The target is an ATP-cone domain-containing protein from an Oscillospiraceae bacterium.

Target sequence: MRIIKRSGQNEKFSLNKLRLSVTYASDRSGKPLNKGDLDVVVSEIMQIIGNRDSIKSVHIKMITAGVLYVLGFREISKQYSDFKV

Starting minibinder sequence: MDRQERIDRIADFLEDLLDEIVFDPENDPDDAIDELYLAVELFERFLPGNPPQKERLLPIVDEIKDVVESFGPDELRKRRPEFLARIDEIRRI

Predicted starting complex, target first:
Amino acid sequence: MRIIKRSGQNEKFSLNKLRLSVTYASDRSGKPLNKGDLDVVVSEIMQIIGNRDSIKSVHIKMITAGVLYVLGFREISKQYSDFKV
Amino acid sequence: MDRQERIDRIADFLEDLLDEIVFDPENDPDDAIDELYLAVELFERFLPGNPPQKERLLPIVDEIKDVVESFGPDELRKRRPEFLARIDEIRRI
Repeated sequence: MRIIKRSGQNEKFSLNKLRLSVTYASDRSGKPLNKGDLDVVVSEIMQIIGNRDSIKSVHIKMITAGVLYVLGFREISKQYSDFKV
Repeated sequence: MDRQERIDRIADFLEDLLDEIVFDPENDPDDAIDELYLAVELFERFLPGNPPQKERLLPIVDEIKDVVESFGPDELRKRRPEFLARIDEIRRI
């Protein structure tokens, strides 16, 4: 799967990069996710993304923020939304 | 997490998104409108079956989009209490 950046550039999707971006926001929140909660968050994001050839980076950001918010990680969702790529 | 808690969290998220459009002058309104439609799609993920909340919310988000595109965020600000009340109705379905 390819990520389409705001610049129009293409990059390869990396699950590890997604996990790291969520971990970074989690660490800034003051109540970091444990590994189990992180796995659930990432799993929910990947199920929403599903099987597609490409996705805009802004859409990954919005999905991630939405999943964090709905699962009860409101502060982490806010920290993630403030994170710049 | 029970069904009512899921509904309330998604409604809270929609209301926070509406406030970002209205009160954050640096927010790109096209991105914020996309995020509203995404939030409606989250109902299908977190509420199994055919959730009636989605059918109630789509016309509201369509109207928010039309207001912002036709008249700008200041008109949405004037109508914010109306839109908040209509979003809140999904908590009672």

All structures and effects described here are computational, so a prediction, not an assay, decides each outcome.

In the R9M/D16Q variant, the binder's predicted hold on the target is weaker. Both mutations lie in the binder's first helix, where Arg9 hydrogen-bonds to the backbone of target Val70 and Leu71, and Asp16 to target Tyr69. Methionine cannot replace the arginine's hydrogen bonds, but the variant has no reliable placement and the two effects cannot be separated. The starting design remains the parent.

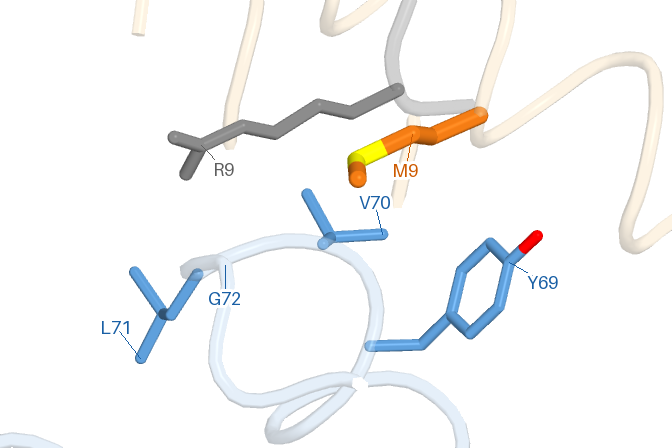
R9M near target Tyr69, Val70, Leu71 and Gly72, with the old side chain gray, the new one orange and target residues blue. These views use one predicted model apiece and draw its polar contacts as dashes; the discussion ignores those that don't recur across predictions.

Per the model, F13L impairs recognition of the target. Binder Phe13, also in the first helix, lies against target Ala65, Gly66 and Tyr69. Alanine and glycine leave a shallow surface that a flat ring can cover, and the smaller, branched leucine probably covers it less well. The model cannot position this design with confidence, and Phe13 is kept.

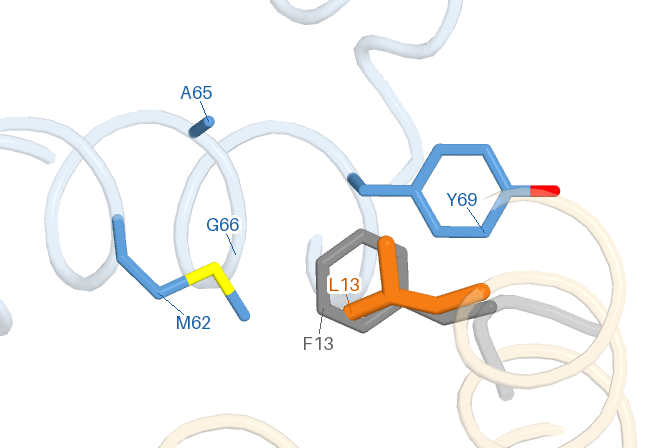
F13L with target Met62, Ala65, Gly66 and Tyr69.

The next mutation, R9N, is predicted to help binding. Binder Asn9 gives up the hydrogen bond to target Leu71 but still touches Val70 and bonds to its backbone, suggesting that a short amide suits this spot. Binder Met1 and Phe46 gain contacts with target Leu71 and Glu44, respectively, while binder Asp31 loses its salt bridge to target Arg6. This design becomes the parent.

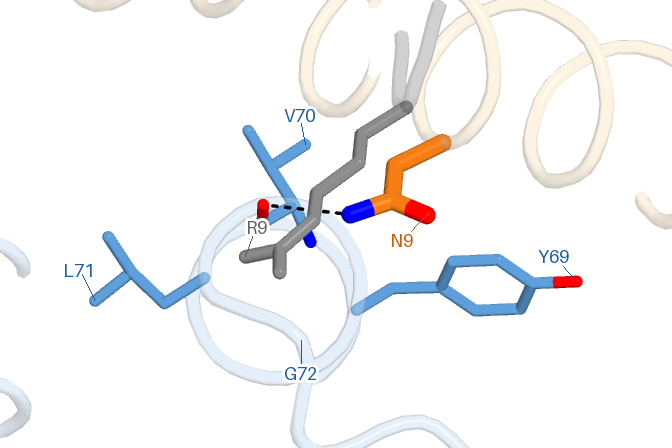
R9N with target Tyr69, Val70, Leu71 and Gly72.

The predicted outcome of N9Q is a large loss of binding. Glutamine carries the same amide one methylene farther out, and it bonds to target Arg74 instead of the Val70 backbone. Side-chain contact with Val70 also disappears, as does that between binder Met1 and target Leu71. The position of the amide seems to matter as much as its chemistry, and Asn9 stays.

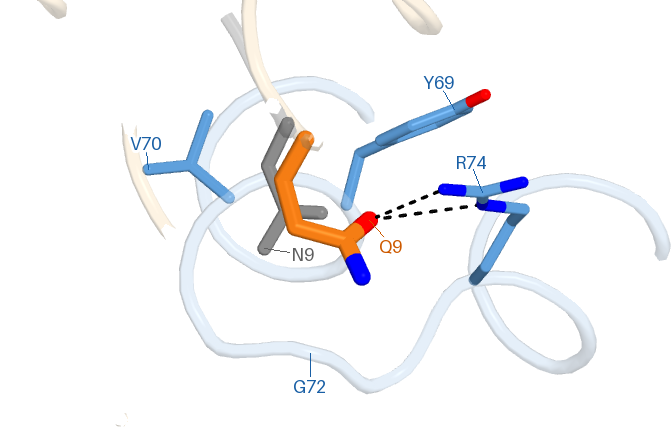
N9Q with target Tyr69, Val70, Gly72 and Arg74.

In the D34E variant, the modelled hold on the target is stronger. Asp34, in the binder's second helix, only grazes target His59, whereas the longer glutamate forms a hydrogen bond with it. The salt bridge between binder Asp31 and target Arg6 also returns. Here an extra methylene appears to bring the carboxylate within reach of a partner, and D34E is carried forward.

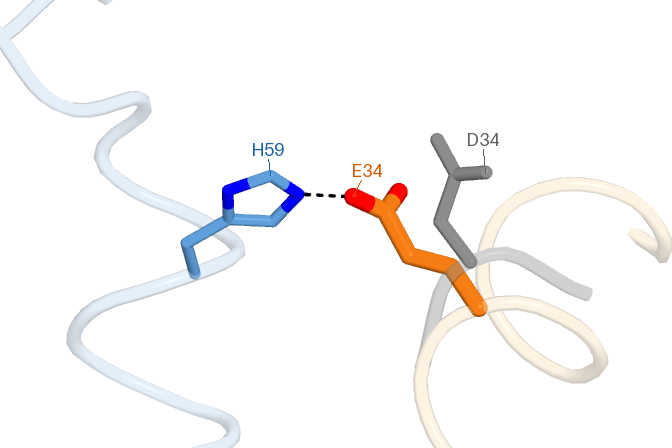
D34E beside target His59.

According to the model, N9L/R45K severely impairs recognition. Leucine resembles binder Asn9 in size but cannot hydrogen-bond to the backbone of target Val70. In the second helix, lysine keeps the charge of Arg45 but lacks the guanidinium group that engages target Glu44 and Gln47. No dependable bound arrangement emerges, and either mutation could be responsible. The parent is unchanged.

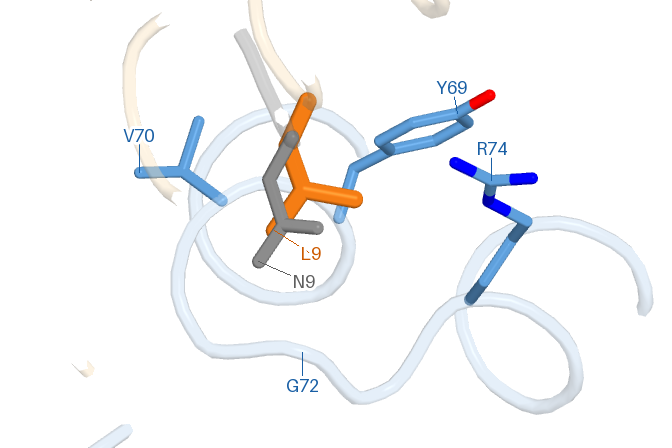
N9L with target Tyr69, Val70, Gly72 and Arg74.

Turning to N9G/E35I, the pair is predicted to hurt binding badly. Binder Gly9 has no side chain to hold target Val70 and only brushes Tyr69. Ile35, in the second helix, keeps the glutamate's contact with target Met62 and adds Val58. The binder shifts, its Asp31 trading target Arg6 for Lys56 and its Leu38 leaving target Ile63. Losing the Asn9 hydrogen bond is a plausible cause, though it is not isolated here. Neither mutation is kept.

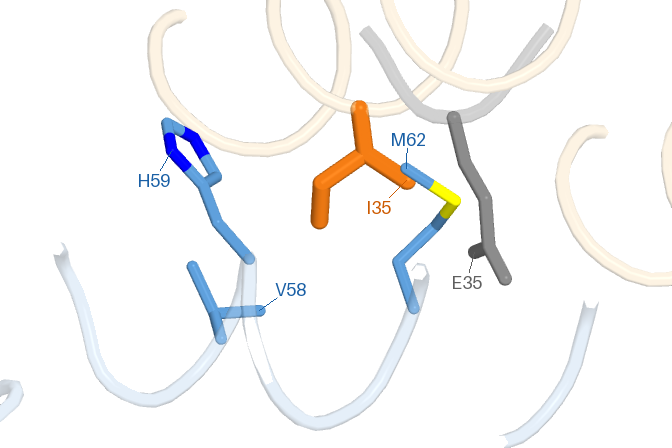
E35I with target Val58, His59 and Met62.

The computed outcome of D31E/L42R is a steep loss of binding, with no trustworthy placement on the target. In the parent's second helix, Asp31 pairs with target Arg6 and touches Met62, while Leu42 rests against target Gly66. Glutamate preserves the charge but alters its reach, and arginine puts a long, charged side chain at a nonpolar contact. The latter looks more disruptive, but neither is tested alone. The parent stands.

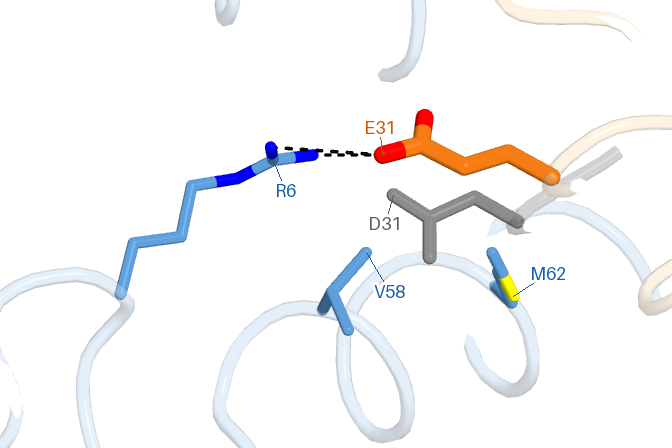
D31E with target Arg6, Val58 and Met62.

In the R6A/E20N/L38A variant, the predicted hold on the target is much stronger. Binder position 6 makes no lasting contact as arginine or alanine. Asn20, in the first helix, meets target Phe83, which the glutamate does not. In the second helix, Leu38 touches target Met62 and Ile63, whereas Ala38 touches His59 and Met62.

Binder Phe13 also gains target Met62, binder Glu34 reaches target Lys56, and binder Asp31 moves from target Met62 to Val58. The small alanine may let the helix settle closer, although the gain belongs to the three mutations together. All enter the parent.

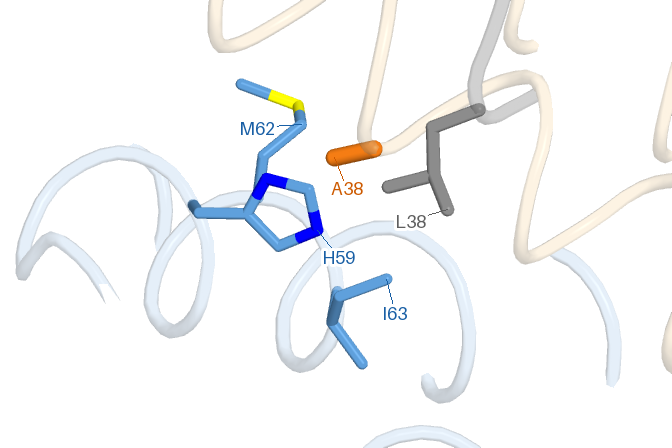
L38A with target His59, Met62 and Ile63.

Per the model, N9Y/E41N/L42V greatly impairs recognition. Tyrosine puts a bulky ring where binder Asn9 meets the backbone of target Val70. In the second helix, asparagine removes the charge of Glu41, which pairs with target Arg52, bonds to His59 and touches Ile48. Valine shortens binder Leu42, which lies against target Gly66 and Val67. The predicted complex is too uncertain to apportion the loss, and all three are dropped.

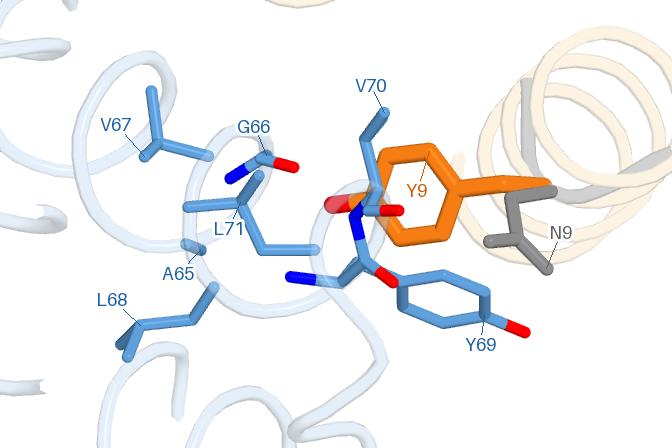
N9Y, laid onto the parent's pose, with target residues Ala65 through Leu71.

The single mutation R45A is predicted to hurt binding sharply. Binder Arg45 forms a salt bridge with target Glu44 and lies along Gln47 and Ile48, and alanine retains only the Ile48 contact. A methyl group seems insufficient at this partly polar patch, although the design does not distinguish lost charge from lost reach or hydrogen-bonding capacity. Arg45 is retained.

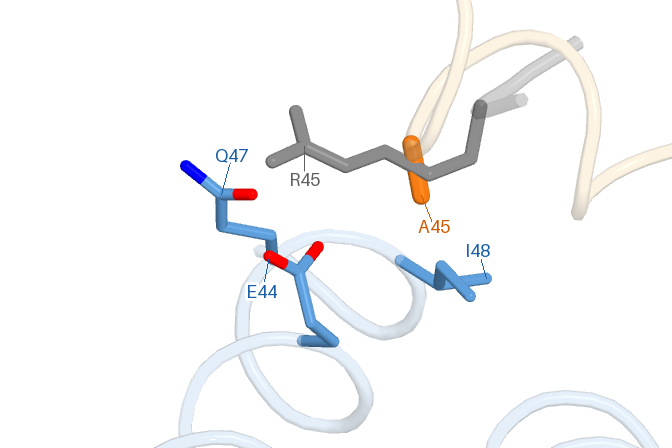
R45A with target Glu44, Gln47 and Ile48.

The modelled outcome of D16L is a gain in binding. Binder Asp16 hydrogen-bonds to target Tyr69 and touches both it and Phe83. Leucine gives up the bond but keeps both contacts, while binder Glu41 loses touch with target Ile48. A nonpolar side chain probably suits the two aromatic rings better than a carboxylate, which is costly to remove from water. D16L joins the parent.

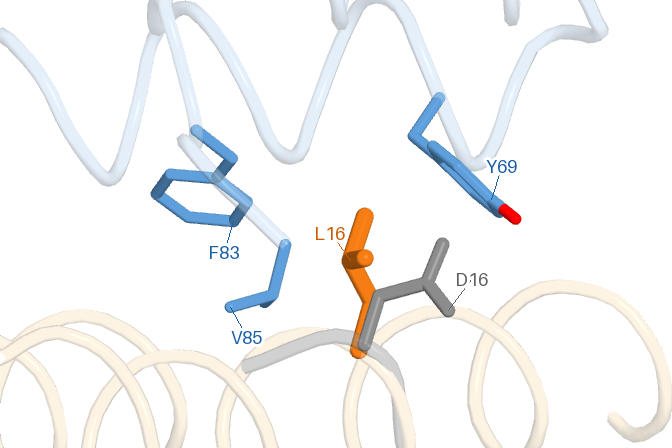
D16L with target Tyr69, Phe83 and Val85.

In the D19I/D31Y/E34R variant, the computed hold on the target is far weaker. Binder Ile19, in the first helix, touches target Val85 more fully than the aspartate does. Binder Tyr31 lies against target Arg6 and Val58 but cannot form a salt bridge. Binder Arg34 places a positive charge near target Lys56, sacrificing the glutamate's bonds to Lys56 and His59.

In the first helix, new contacts with target Phe83 and Lys84 come with lost ones to Val70 and Met62. The likeliest explanation is the removal of two acids facing a basic patch, and the parent is kept.

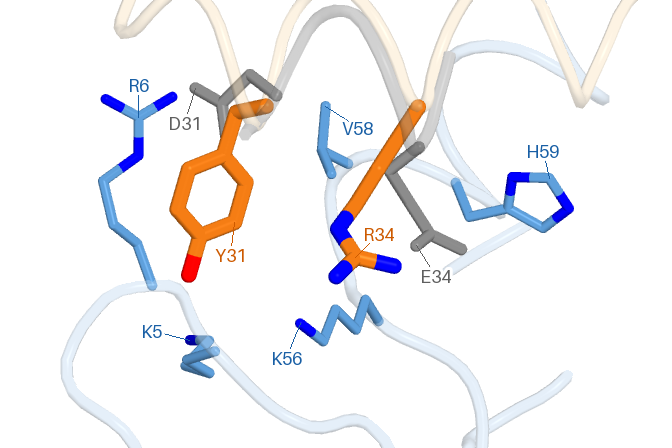
E34R and D31Y with target Lys5, Arg6, Lys56, Val58 and His59.

According to the model, V22I leaves recognition essentially intact. Position 22 of the binder's first helix makes no sustained contact with the target as either residue, so the added carbon has little to act on. The parent keeps Val22.

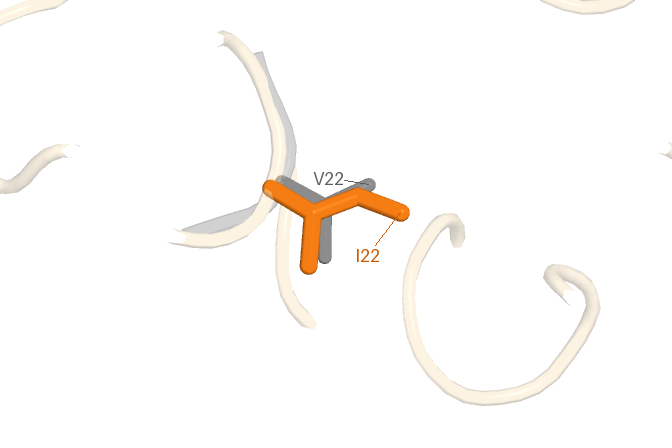
V22I, with no target residue close enough to be drawn.

The next pair, Y37K/L42V, is predicted to help binding. Position 37, in the binder's second helix, only skims target His59 as either tyrosine or lysine. Binder Val42 keeps the leucine's contacts with target Gly66 and Val67 and adds Ile63, suggesting a good fit for a compact, branched side chain. Neither mutation can be credited alone, but valine is evidently tolerated here, which points to the other mutations in the earlier N9Y/E41N/L42V design. Both are carried forward.

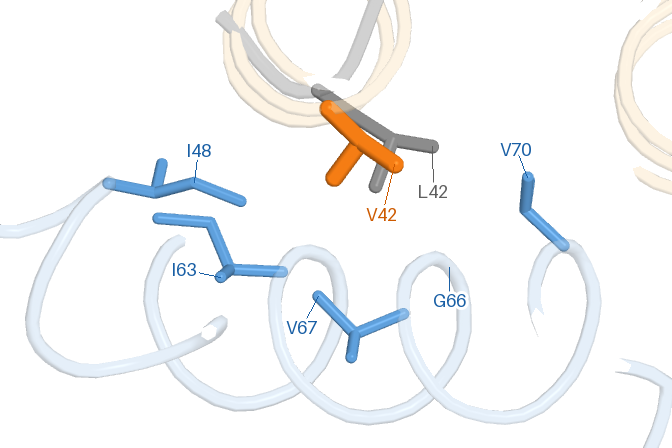
L42V with target Ile48, Ile63, Gly66, Val67 and Val70.

The predicted outcome of F13Y/R45D is no real change in binding. Binder Tyr13 stays against target Gly66 and Tyr69 but loses Met62 and Ala65. Binder Asp45 replaces the salt bridge to target Glu44 with a like-charge approach, yet it hydrogen-bonds to Gln47 and still touches Ile48. The second helix gains contacts with target Met62 and Ile48, while contacts with Tyr69, Val70 and Phe83 are lost elsewhere.

These changes may offset one another. The Glu44 salt bridge is dispensable in this combination, so the cost of R45A may partly reflect lost contact with Gln47. The parent is not replaced.

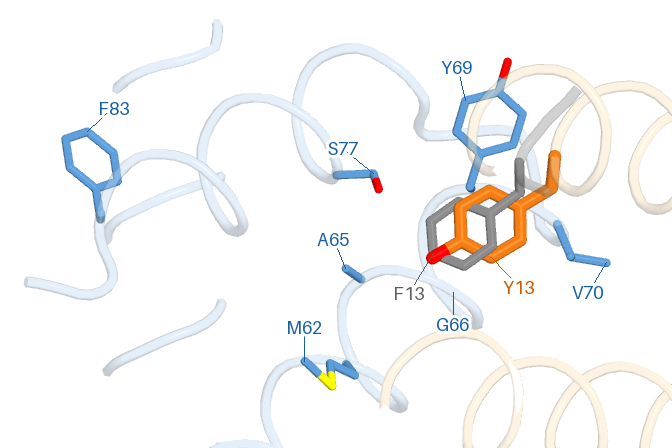
F13Y with target Met62, Ala65, Gly66, Tyr69, Val70, Ser77 and Phe83.

In the N9L/F13V/N20M variant, the predicted hold on the target is much weaker. Leucine removes the hydrogen bonds that binder Asn9 now makes to both target Val70 and Arg74. Valine removes the ring of binder Phe13, and methionine replaces binder Asn20 beside target Phe83. The model finds no convincing way to seat this design. The first two mutations echo earlier losses, but individual effects are unresolved and none is kept.

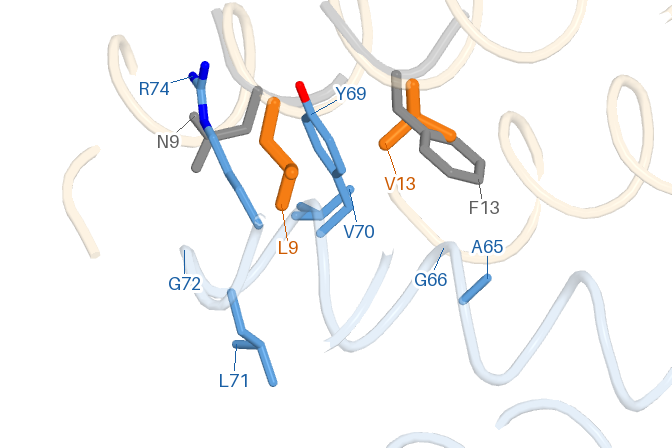
F13V and N9L, laid onto the parent's pose, with target Ala65, Gly66, Tyr69, Val70, Leu71, Gly72 and Arg74.

The best design overall is the parent established by Y37K/L42V, which carries R6A/R9N/D16L/E20N/D34E/Y37K/L38A/L42V. Its interface is modelled with confidence, and it is predicted to bind far better than the starting design.

Final sequence: MDRQEAIDNIADFLELLLDNIVFDPENDPDDAIEELKAAVEVFERFLPGNPPQKERLLPIVDEIKDVVESFGPDELRKRRPEFLARIDEIRRI

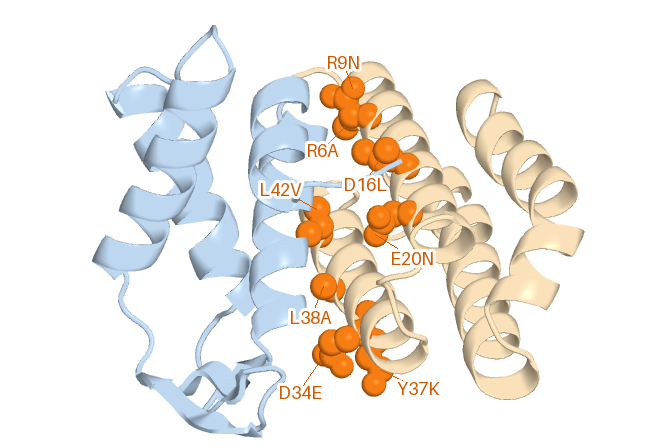
The final complex, with the target pale blue, the binder pale orange and side chains that differ from the start as orange spheres.

The predictions favor a binder that covers the target's largely nonpolar stretch from Met62 to Leu71 with two helices and places polar groups around it. On the binder's first helix, position 9 does best with asparagine, whose short amide meets the backbone of target Val70. Position 13 favors an aromatic ring over target Gly66 and Tyr69, and position 16 favors leucine against target Tyr69 and Phe83, with binder Asn20 alongside.

On the second helix, the favored designs have compact nonpolar residues, Ala38 and Val42, facing target Met62, Ile63, Gly66 and Val67, though both arrive alongside other mutations. Binder Asp31, Glu34 and Glu41 pair with target Arg6, Lys56 and Arg52, respectively, and both glutamates also bond to target His59. Binder position 45 appears to need a polar side chain that reaches target Gln47, with arginine also pairing with target Glu44.

The predictions argue against glutamine at binder position 9, leucine at 13 and alanine at 45. On evidence from combined mutations only, they also disfavor glycine, leucine or tyrosine at 9, arginine at 42, and removing or reversing the negative charges that face the target's basic residues.